# Fitting an antibody Fv to YoeB

The starting design is an antibody Fv that sits across a mostly helical face of its target, the putative mRNA interferase YoeB from *Ferruginivarius sediminum*.

Starting design: VH: EVQLVESGGGLVQPGGSLRLSCAASGFTLSSLSFHWVRQAPGKGLEWVAYINSYSDDISYADSVKGRFTISADTSKNTAYLQMNSLRAEDTAVYYCARRVVRYDMTPVYVDIELRYYWGQGTLVTVSS VL: DIQMTQSPSSLSASVGDRVTITCRASQSIRDWLAWYQQKPGKAPKLLIYSASSLGSGVPSRFSGSRSGTDFTLTISSLQPEDFATYYCQQEYSAPRTFGQGTKVEIK

Target: MRRVEFSSVARRQLARVAKKRPELLSAVFESVADLRLDPFGGLNKPEPLRGSYQGYWSIRLNKKDRLVYTVADDSILVYSVEGHYNDH

Predicted complex (target, then binder):
């Protein structure tokens, strides 16, 4: 099972989310748990991103928010937990 | 202590209705998702329904679609199953279940622990 | 819908035996398979999630594995408390179907 790390951007987002959006905080960690199990497939429908986001993956948290990450052999780096990249 | 408690079961005639509740207590985070699973007497487990109230993801088994409605009140950590147009084949013990994520953040990484909770079940009997 | 075909439907075994139960998915579910133990009159208890990960508080004599769409639950040395019915469940897509169960009985 891969370890999960958060970027400095994602950690700042988490601090704000913990204070102001507690249900999103729960959704983030439910999604992180799923990523550790399988970062490439499952009910969360992980999708690889294209174009300028090549090499990144995303999971939908709600209509507006995405969890954006990269996958290495031993780890997953969560880049962002709040907001939406410009295109899907 | 974390607990799930189902209620609302009972005896009902075919074509009748019941509303099941699943109350969750002792959780430190709001519950976002619940499952209902049923087991007819002497039979195996059958998944019935799922809700994630944050993402609005709701799904049903084909055997209950159109007759059952799952809902949740996240402020009360409670899920509901409204069962309408009940049939004899709906006779079962109904369990609620959820997966809870516990986490611990370090400066480098996050540790995740998954906990699976099931209620004791509530019996629904559909009989004329 | 993804069907989960579990075998055997029942087996008899003695304390100390190695017990193997299999579950086959009708299509790929990756590693999204759980194993449950259920005793009469009780709710199911999670044993294995994600095909091979041990649930919290579950004894190490339980293990799970996958080969393609074939999944195996193994009990390395059967104990008296392990006589129960075992179910697999896929969690890859809705409906999140269960296998029909395997009853493990004392010989």
């Amino acid at each position: 099972m891969r370890r999960v790390e958060f970027s400095s951007v994602a950690r700042r987002q988490l601090a704000r989310v913990a204070k102001k959006r507690p249900e999103l905080l729960s959704a983030v960690f439910e999604s992180v748990a799923d990523l550790r199990l399988d970062p490439f497939g499952g009910l969360n429908k992980p999708e690889p991103l294209r174009g300028s986001y090549q090499g990144y993956w995303s999971i939908r948290l709600n209509k507006k928010d995405r969890l954006v990450y990269t996958v290495a052999d031993d780890s997953i780096l969560v880049y962002s937990v709040e907001g939406h990249y410009n295109d899907h | 202590e974390v607990q799930l408690v189902e209620s609302g079961g009972g005896l009902v005639q075919p074509g009748g209705s019941l509303r099941l509740s699943c109350a969750a207590s002792g959780f430190t985070l709001s519950s976002l998702s619940f499952h209902w699973v049923r087991q007819a007497p002497g039979k195996g487990l059958e998944w019935v329904a799922y809700i994630n109230s944050y993402s609005d993801d709701i799904s049903y088994a084909d055997s209950v679609k159109g007759r059952f409605t799952i809902s949740a009140d996240t402020s009360k950590n409670t899920a509901y199953l409204q069962m309408n147009s009940l049939r004899a084949e709906d006779t079962a013990v109904y369990y609620c279940a959820r997966r809870v994520v516990r986490y611990d953040m370090t400066p480098v990484y996050v540790d995740i622990e998954l906990r699976y909770y099931w209620g004791q079940g509530t019996l629904v009997t559909v009989s004329s | 819908d993804i069907q989960m075909t579990q075998s055997p439907s029942s087996l008899s075994a003695s304390v100390g035996d190695r017990v193997t139960i299999t579950c086959r998915a009708s299509q790929s579910i990756r590693d999204w398979l759980a194993w449950y133990q259920q005793k009469p009159g009780k709710a199911p208890k999670l044993l294995i999630y994600s095909a091979s990960s041990l649930g919290s508080g579950v004894p190490s004599r339980f293990s799970g594995s996958r080969s393609g769409t074939d999944f195996t639950l193994t009990i390395s040395s059967l104990q008296p408390e392990d006589f129960a019915t075992y179910y697999c469940q896929q969690e890859y897509s809705a409906p999140r179907t269960f296998g029909q169960g395997t009853k493990v009985e004392i010989k």

Numbering is sequential along each chain. Heavy-chain CDR-H3 covers target Phe29 and reaches Val4 and Arg11, CDR-H1 and CDR-H2 gather around target Glu23, and the light chain lies over target Leu37 and Asp38. All structures and binding outcomes here are computed, not measured. Each design is built on, and compared with, the best so far, called the reference.

## Design 1

Is there any binding penalty from heavy-chain p.Tyr54Phe + p.Arg99Tyr + light-chain p.Tyr49Trp?

Yes, a penalty is predicted. Heavy-chain Phe54 keeps its packing but cannot hydrogen-bond to target Asn62, and Tyr99 gives up the salt bridge to target Asp34. Light-chain position 49 shifts from target Leu37 to Met1. Any of these could contribute.

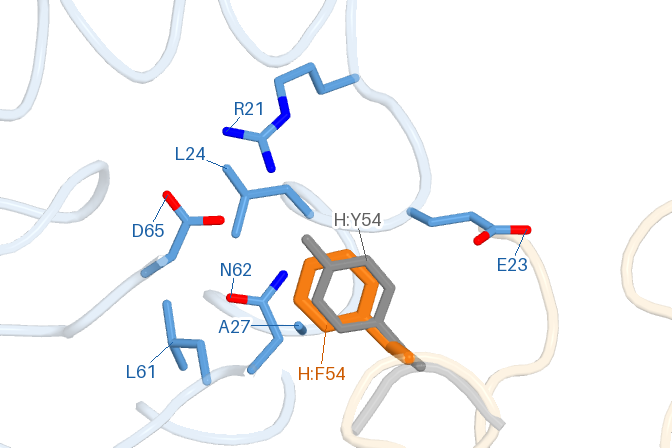
Heavy-chain p.Tyr54Phe near target Glu23 and Asn62, with the old side chain gray, the new orange and target residues blue. The close-ups each come from a single predicted structure, whose polar contacts are dashed; the description keeps to bonds found in a majority of the models.

## Design 2

Is heavy-chain p.Ser30Tyr + p.Tyr103Val bad news for binding?

Yes, predicted binding suffers. The binder's Tyr30 gains packing against target Leu25, Ser26 and Phe29, and its Val103 still meets Phe29. However, CDR-H3 loses backbone hydrogen bonds to target Val4 and Arg11, which may outweigh the gain.

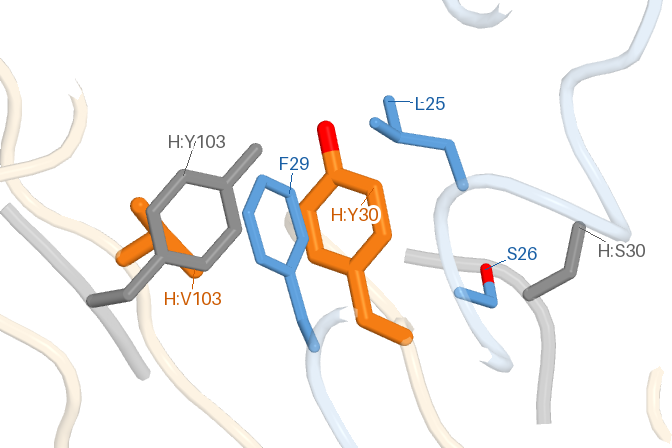
Heavy-chain p.Ser30Tyr + p.Tyr103Val near target Leu25, Ser26 and Phe29, with the old binder overlaid on the new pose.

## Design 3

Does heavy-chain p.Tyr103Phe + p.Thr106Glu + p.Pro107Val strengthen binding?

No, modelled binding weakens. Heavy-chain Phe103 adds contact with target Leu25, but positions 106 and 107 both lose their backbone hydrogen bonds to target Arg11, a plausible cost. The new glutamate forms no compensating salt bridge.

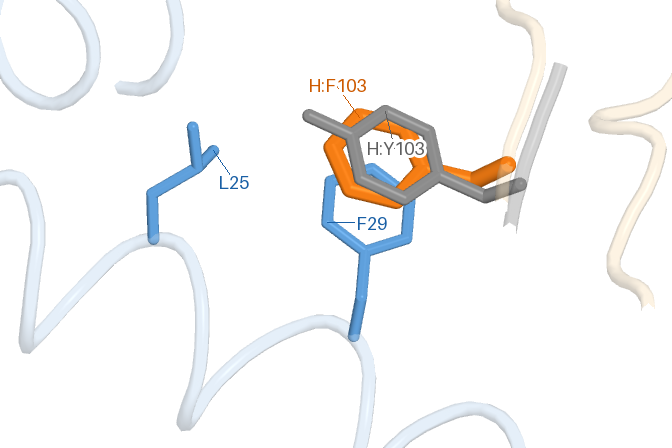
Heavy-chain p.Tyr103Phe beside target Leu25 and Phe29.

## Design 4

Is heavy-chain p.Tyr54Ile + light-chain p.Ser53Leu likely to make the binder stickier?

No, predicted binding is about unchanged, and the reference stays. The smaller heavy-chain Ile54 lets go of target Leu24, Leu61 and Asn62. Possibly offsetting this, light-chain Leu53 packs against target Met1, and heavy-chain Asp57 forms a salt bridge with target Arg60.

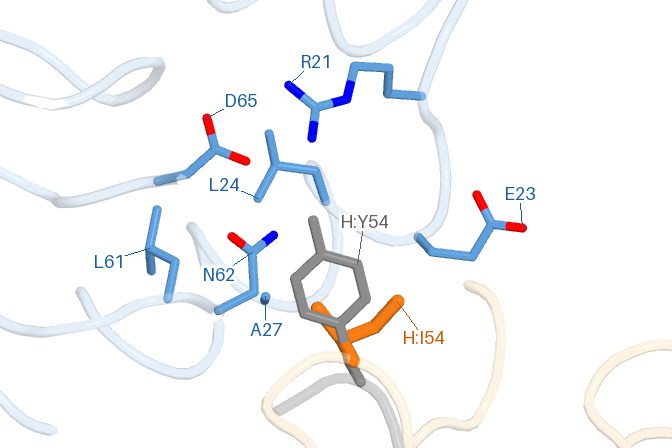
Heavy-chain p.Tyr54Ile among target Glu23, Leu24, Ala27, Leu61 and Asn62.

## Design 5

Is light-chain p.Glu91Leu neutral for binding?

No, it is predicted to be detrimental. Either side chain only grazes target Leu43, so direct contacts do not explain this. The effect may be indirect, as heavy-chain Ser55 and light-chain Trp32 lose hydrogen bonds to target Arg60 and Gly41, respectively.

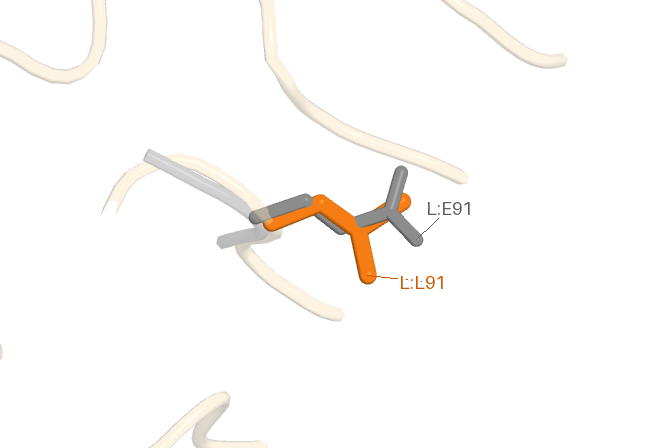
Light-chain p.Glu91Leu, with no target residue close enough to draw.

## Design 6

Does heavy-chain p.Leu29Ser + p.Tyr54Phe carry a binding penalty?

No, it brings a predicted bonus and becomes the reference. Heavy-chain Phe54 still fits against target Glu23, Leu24, Ala27, Leu61 and Asn62, suggesting that the tyrosine hydroxyl is dispensable. Heavy-chain Ser29, like the leucine, merely brushes target Ser26. The contacts leave the gain unexplained.

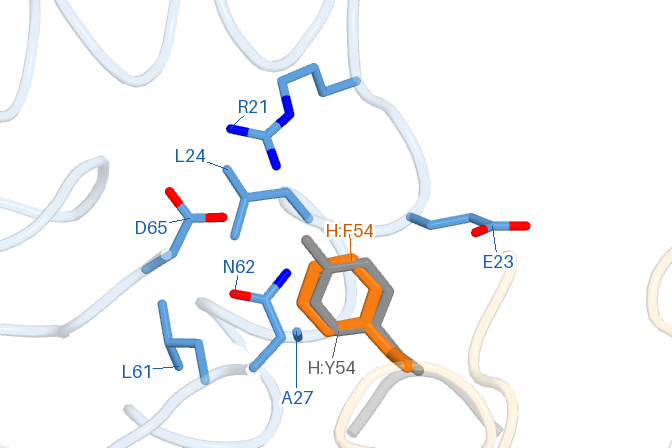
Heavy-chain p.Tyr54Phe among target Glu23, Leu24, Ala27, Leu61 and Asn62.

## Design 7

Is heavy-chain p.Met105Ile + p.Pro107Ser + light-chain p.Tyr49Ile bad news?

No, predicted binding rises, making this the reference. Heavy-chain Ile105 packs less widely than methionine but keeps target Phe29 and adds a backbone hydrogen bond to target Arg11. Heavy-chain Ser107 preserves the bond proline made to Arg11, and light-chain Ile49 still meets target Leu37. Heavy-chain Val108 and Tyr109 now rest on target Glu5, so the loop may be better seated.

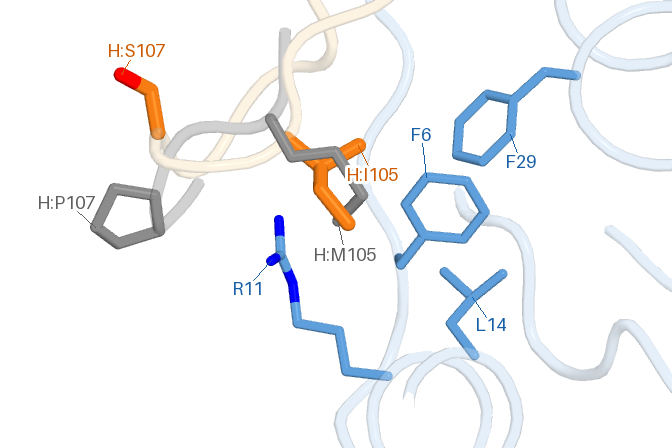
Heavy-chain p.Met105Ile + p.Pro107Ser near target Phe6, Arg11, Leu14 and Phe29.

## Design 8

Does heavy-chain p.Ser29Glu + p.Leu32Lys + p.Ile105Gln strengthen binding?

No, computed binding gets weaker. Heavy-chain Lys32 gains a salt bridge to target Glu23 but leaves Ser26 and Ala27, while heavy-chain Glu29 remains peripheral. The binder's polar Gln105 loses the bond to target Arg11 and may suit the hydrophobic patch around target Phe29 poorly.

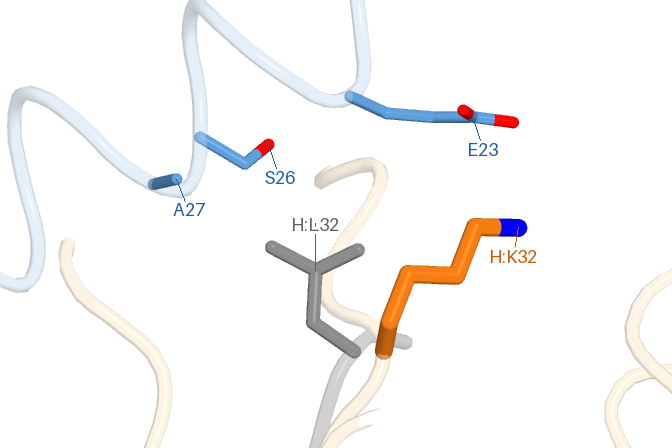
Heavy-chain p.Leu32Lys beside target Glu23, Ser26 and Ala27.

## Design 9

Is heavy-chain p.Ser30Asp + p.Leu114Val likely to make the binder stickier?

No, binding is expected to stay similar, and the reference stands. Before and after, heavy-chain position 30 only skims target Glu23 and Ser26, and position 114 skims target Ala33, so probably little is at stake.

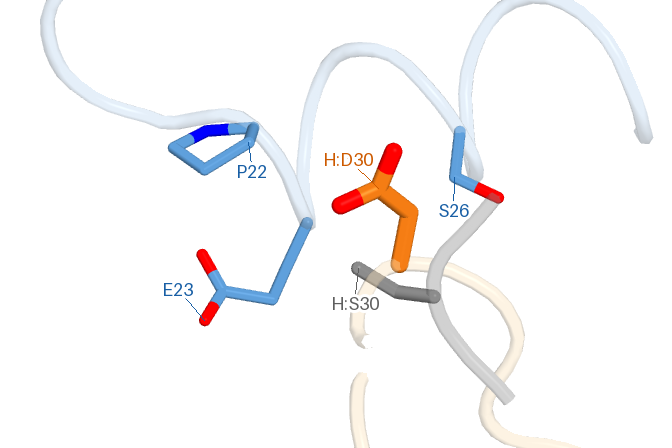
Heavy-chain p.Ser30Asp near target Pro22, Glu23 and Ser26.

## Design 10

Is light-chain p.Trp32Phe a neutral mutation?

No, it is predicted to be beneficial and joins the reference. The smaller ring keeps its packing on target Asp34, Leu37 and Asp38 while surrendering hydrogen bonds to Asp38 and Gly41. Light-chain Tyr92 now hydrogen-bonds to target Asp38, suggesting that the reduced bulk lets this neighbour settle in.

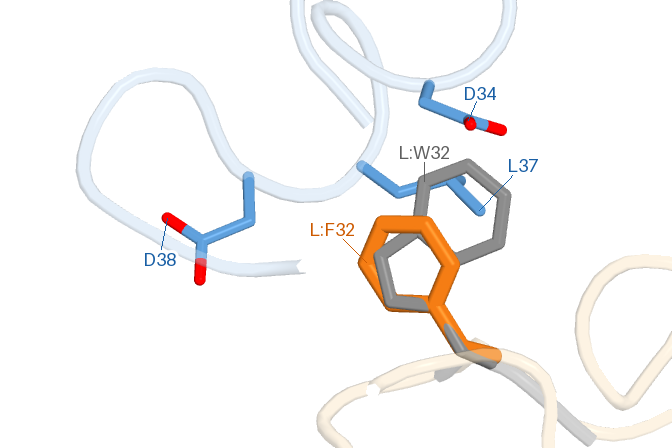
Light-chain p.Trp32Phe near target Asp34, Leu37 and Asp38, with the old binder overlaid on the new pose.

## Design 11

Is there any penalty from heavy-chain p.Tyr103Gly + light-chain p.Ser93Pro?

Yes, a large predicted one. Glycine removes the ring covering target Leu25 and Phe29 and may loosen CDR-H3. Proline loses only a faint contact with target Leu43, but it could also strain CDR-L3.

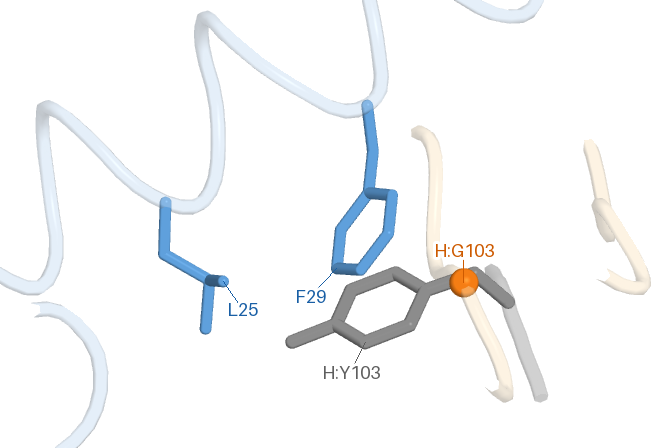
Heavy-chain p.Tyr103Gly beside target Leu25 and Phe29.

## Design 12

Is heavy-chain p.Ser33Arg + light-chain p.Tyr92Asp + p.Ser93Thr bad news for binding?

Yes, modelled binding suffers greatly, despite salt bridges from heavy-chain Arg33 to target Glu30 and Asp34. Replacing light-chain Tyr92 dismantles packing and hydrogen bonds spanning target Asp38, Gly41, Gly42 and Leu43, and the new aspartate may repel Asp38. Light-chain Thr93 makes no lasting contact.

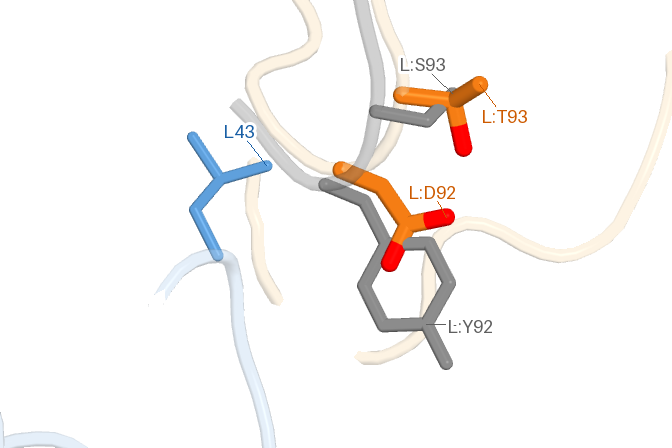
Light-chain p.Tyr92Asp + p.Ser93Thr near target Leu43, with the old binder overlaid on the new pose.

## Design 13

Does light-chain p.Ser50Ala strengthen binding?

No, predicted binding stays about the same, and serine is retained. Both small side chains sit against target Leu37, so the hydroxyl appears unimportant.

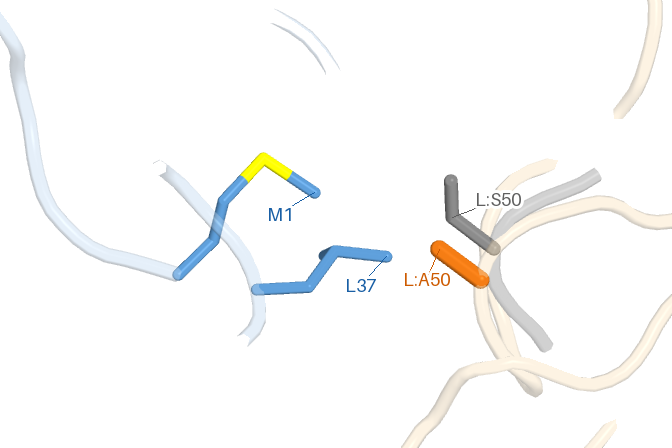
Light-chain p.Ser50Ala near target Met1 and Leu37.

## Design 14

Is heavy-chain p.Arg99Lys + p.Ile105Gln + light-chain p.Phe32Tyr likely to make the binder stickier?

No, it is predicted to be far less sticky. Heavy-chain Lys99 keeps the charge but loses arginine's salt bridge to target Asp34 and hydrogen bond to the Glu30 backbone. Heavy-chain Gln105 loosens its hold on target Phe6, Arg11 and Phe29. New hydrogen bonds from light-chain Tyr32 to the target backbone at Asp34 and Asp38 apparently cannot compensate.

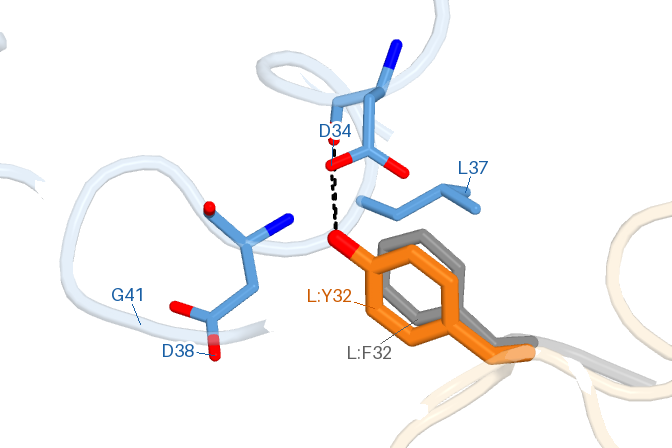
Light-chain p.Phe32Tyr beside target Asp34, Leu37, Asp38 and Gly41.

## Design 15

Is heavy-chain p.Ser55Leu + light-chain p.Phe32Tyr neutral for binding?

No, the computed effect is detrimental. Heavy-chain Leu55 trades a backbone hydrogen bond to target Arg60 for packing against Leu61. Light-chain Tyr32 again bonds to the target backbone, but light-chain Tyr92 again loses its packing on target Asp38, hinting that the added hydroxyl crowds it.

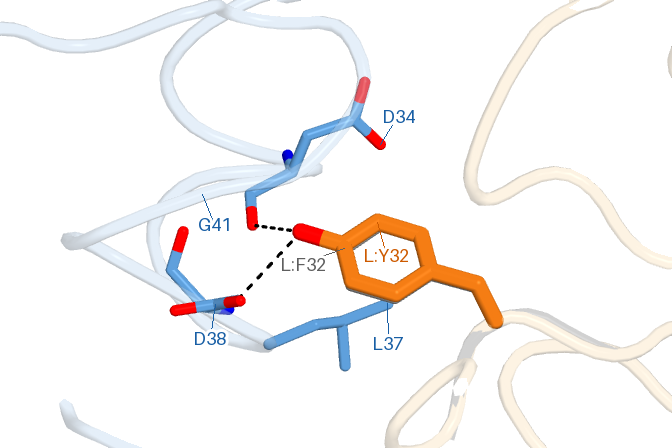
Light-chain p.Phe32Tyr near target Asp34, Leu37, Asp38 and Gly41.

## Design 16

Is there any binding penalty from heavy-chain p.Ser30Lys + p.Leu32Lys + p.Leu114Glu?

None is predicted, and no bonus either, so the reference holds. Both lysines lie against target Glu23 without forming salt bridges. Heavy-chain Glu114 pairs with target Arg36 but approaches target Asp34, so attraction and repulsion may cancel.

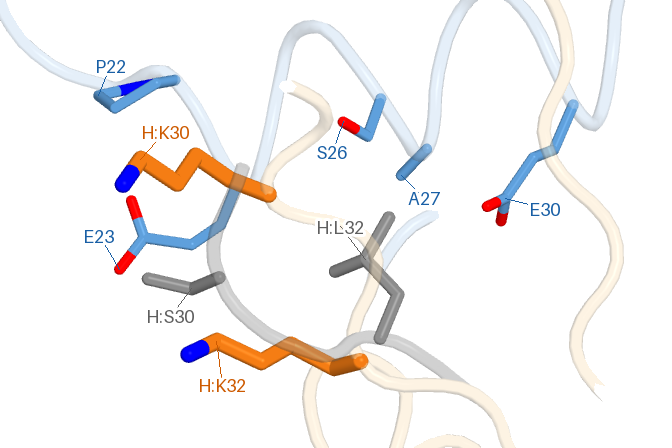
Heavy-chain p.Ser30Lys + p.Leu32Lys near target Pro22, Glu23 and Ser26.

## What the predictions favor

Design 10 is the best overall, with a confidently modelled interface and far better predicted binding than the start. It carries heavy-chain p.Leu29Ser + p.Tyr54Phe + p.Met105Ile + p.Pro107Ser and light-chain p.Trp32Phe + p.Tyr49Ile.

Final design: VH: EVQLVESGGGLVQPGGSLRLSCAASGFTSSSLSFHWVRQAPGKGLEWVAYINSFSDDISYADSVKGRFTISADTSKNTAYLQMNSLRAEDTAVYYCARRVVRYDITSVYVDIELRYYWGQGTLVTVSS VL: DIQMTQSPSSLSASVGDRVTITCRASQSIRDFLAWYQQKPGKAPKLLIISASSLGSGVPSRFSGSRSGTDFTLTISSLQPEDFATYYCQQEYSAPRTFGQGTKVEIK

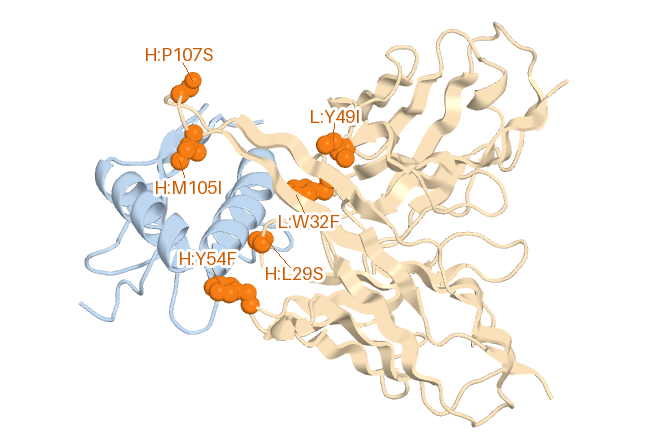
The final complex, with the target pale blue, the binder pale orange and side chains that differ from the start as orange spheres.

On the heavy chain, the predictions favor hydrophobic cover for target Phe29 and its neighbours, supplied by Val101, Tyr103, Ile105 and Val110, in a loop whose backbone bonds to target Val4 and Arg11. Arginine suits position 99, opposite target Asp34, and position 54 can pack near target Ala27 without a hydroxyl.

On the light chain, they favor phenylalanine over tryptophan at position 32, the only gain traced to a single mutation, alongside Tyr92 at target Asp38. Glutamate is preferred to leucine at 91, while 50 accepts serine or alanine.

Mutations to avoid, though tested only in combinations, include removing the ring at heavy-chain 103 or light-chain 92, replacing heavy-chain Arg99, and placing glutamine at heavy-chain 105 or tyrosine at light-chain 32. In these models, an added salt bridge or hydrogen bond often fails to pay when established contacts are lost with it.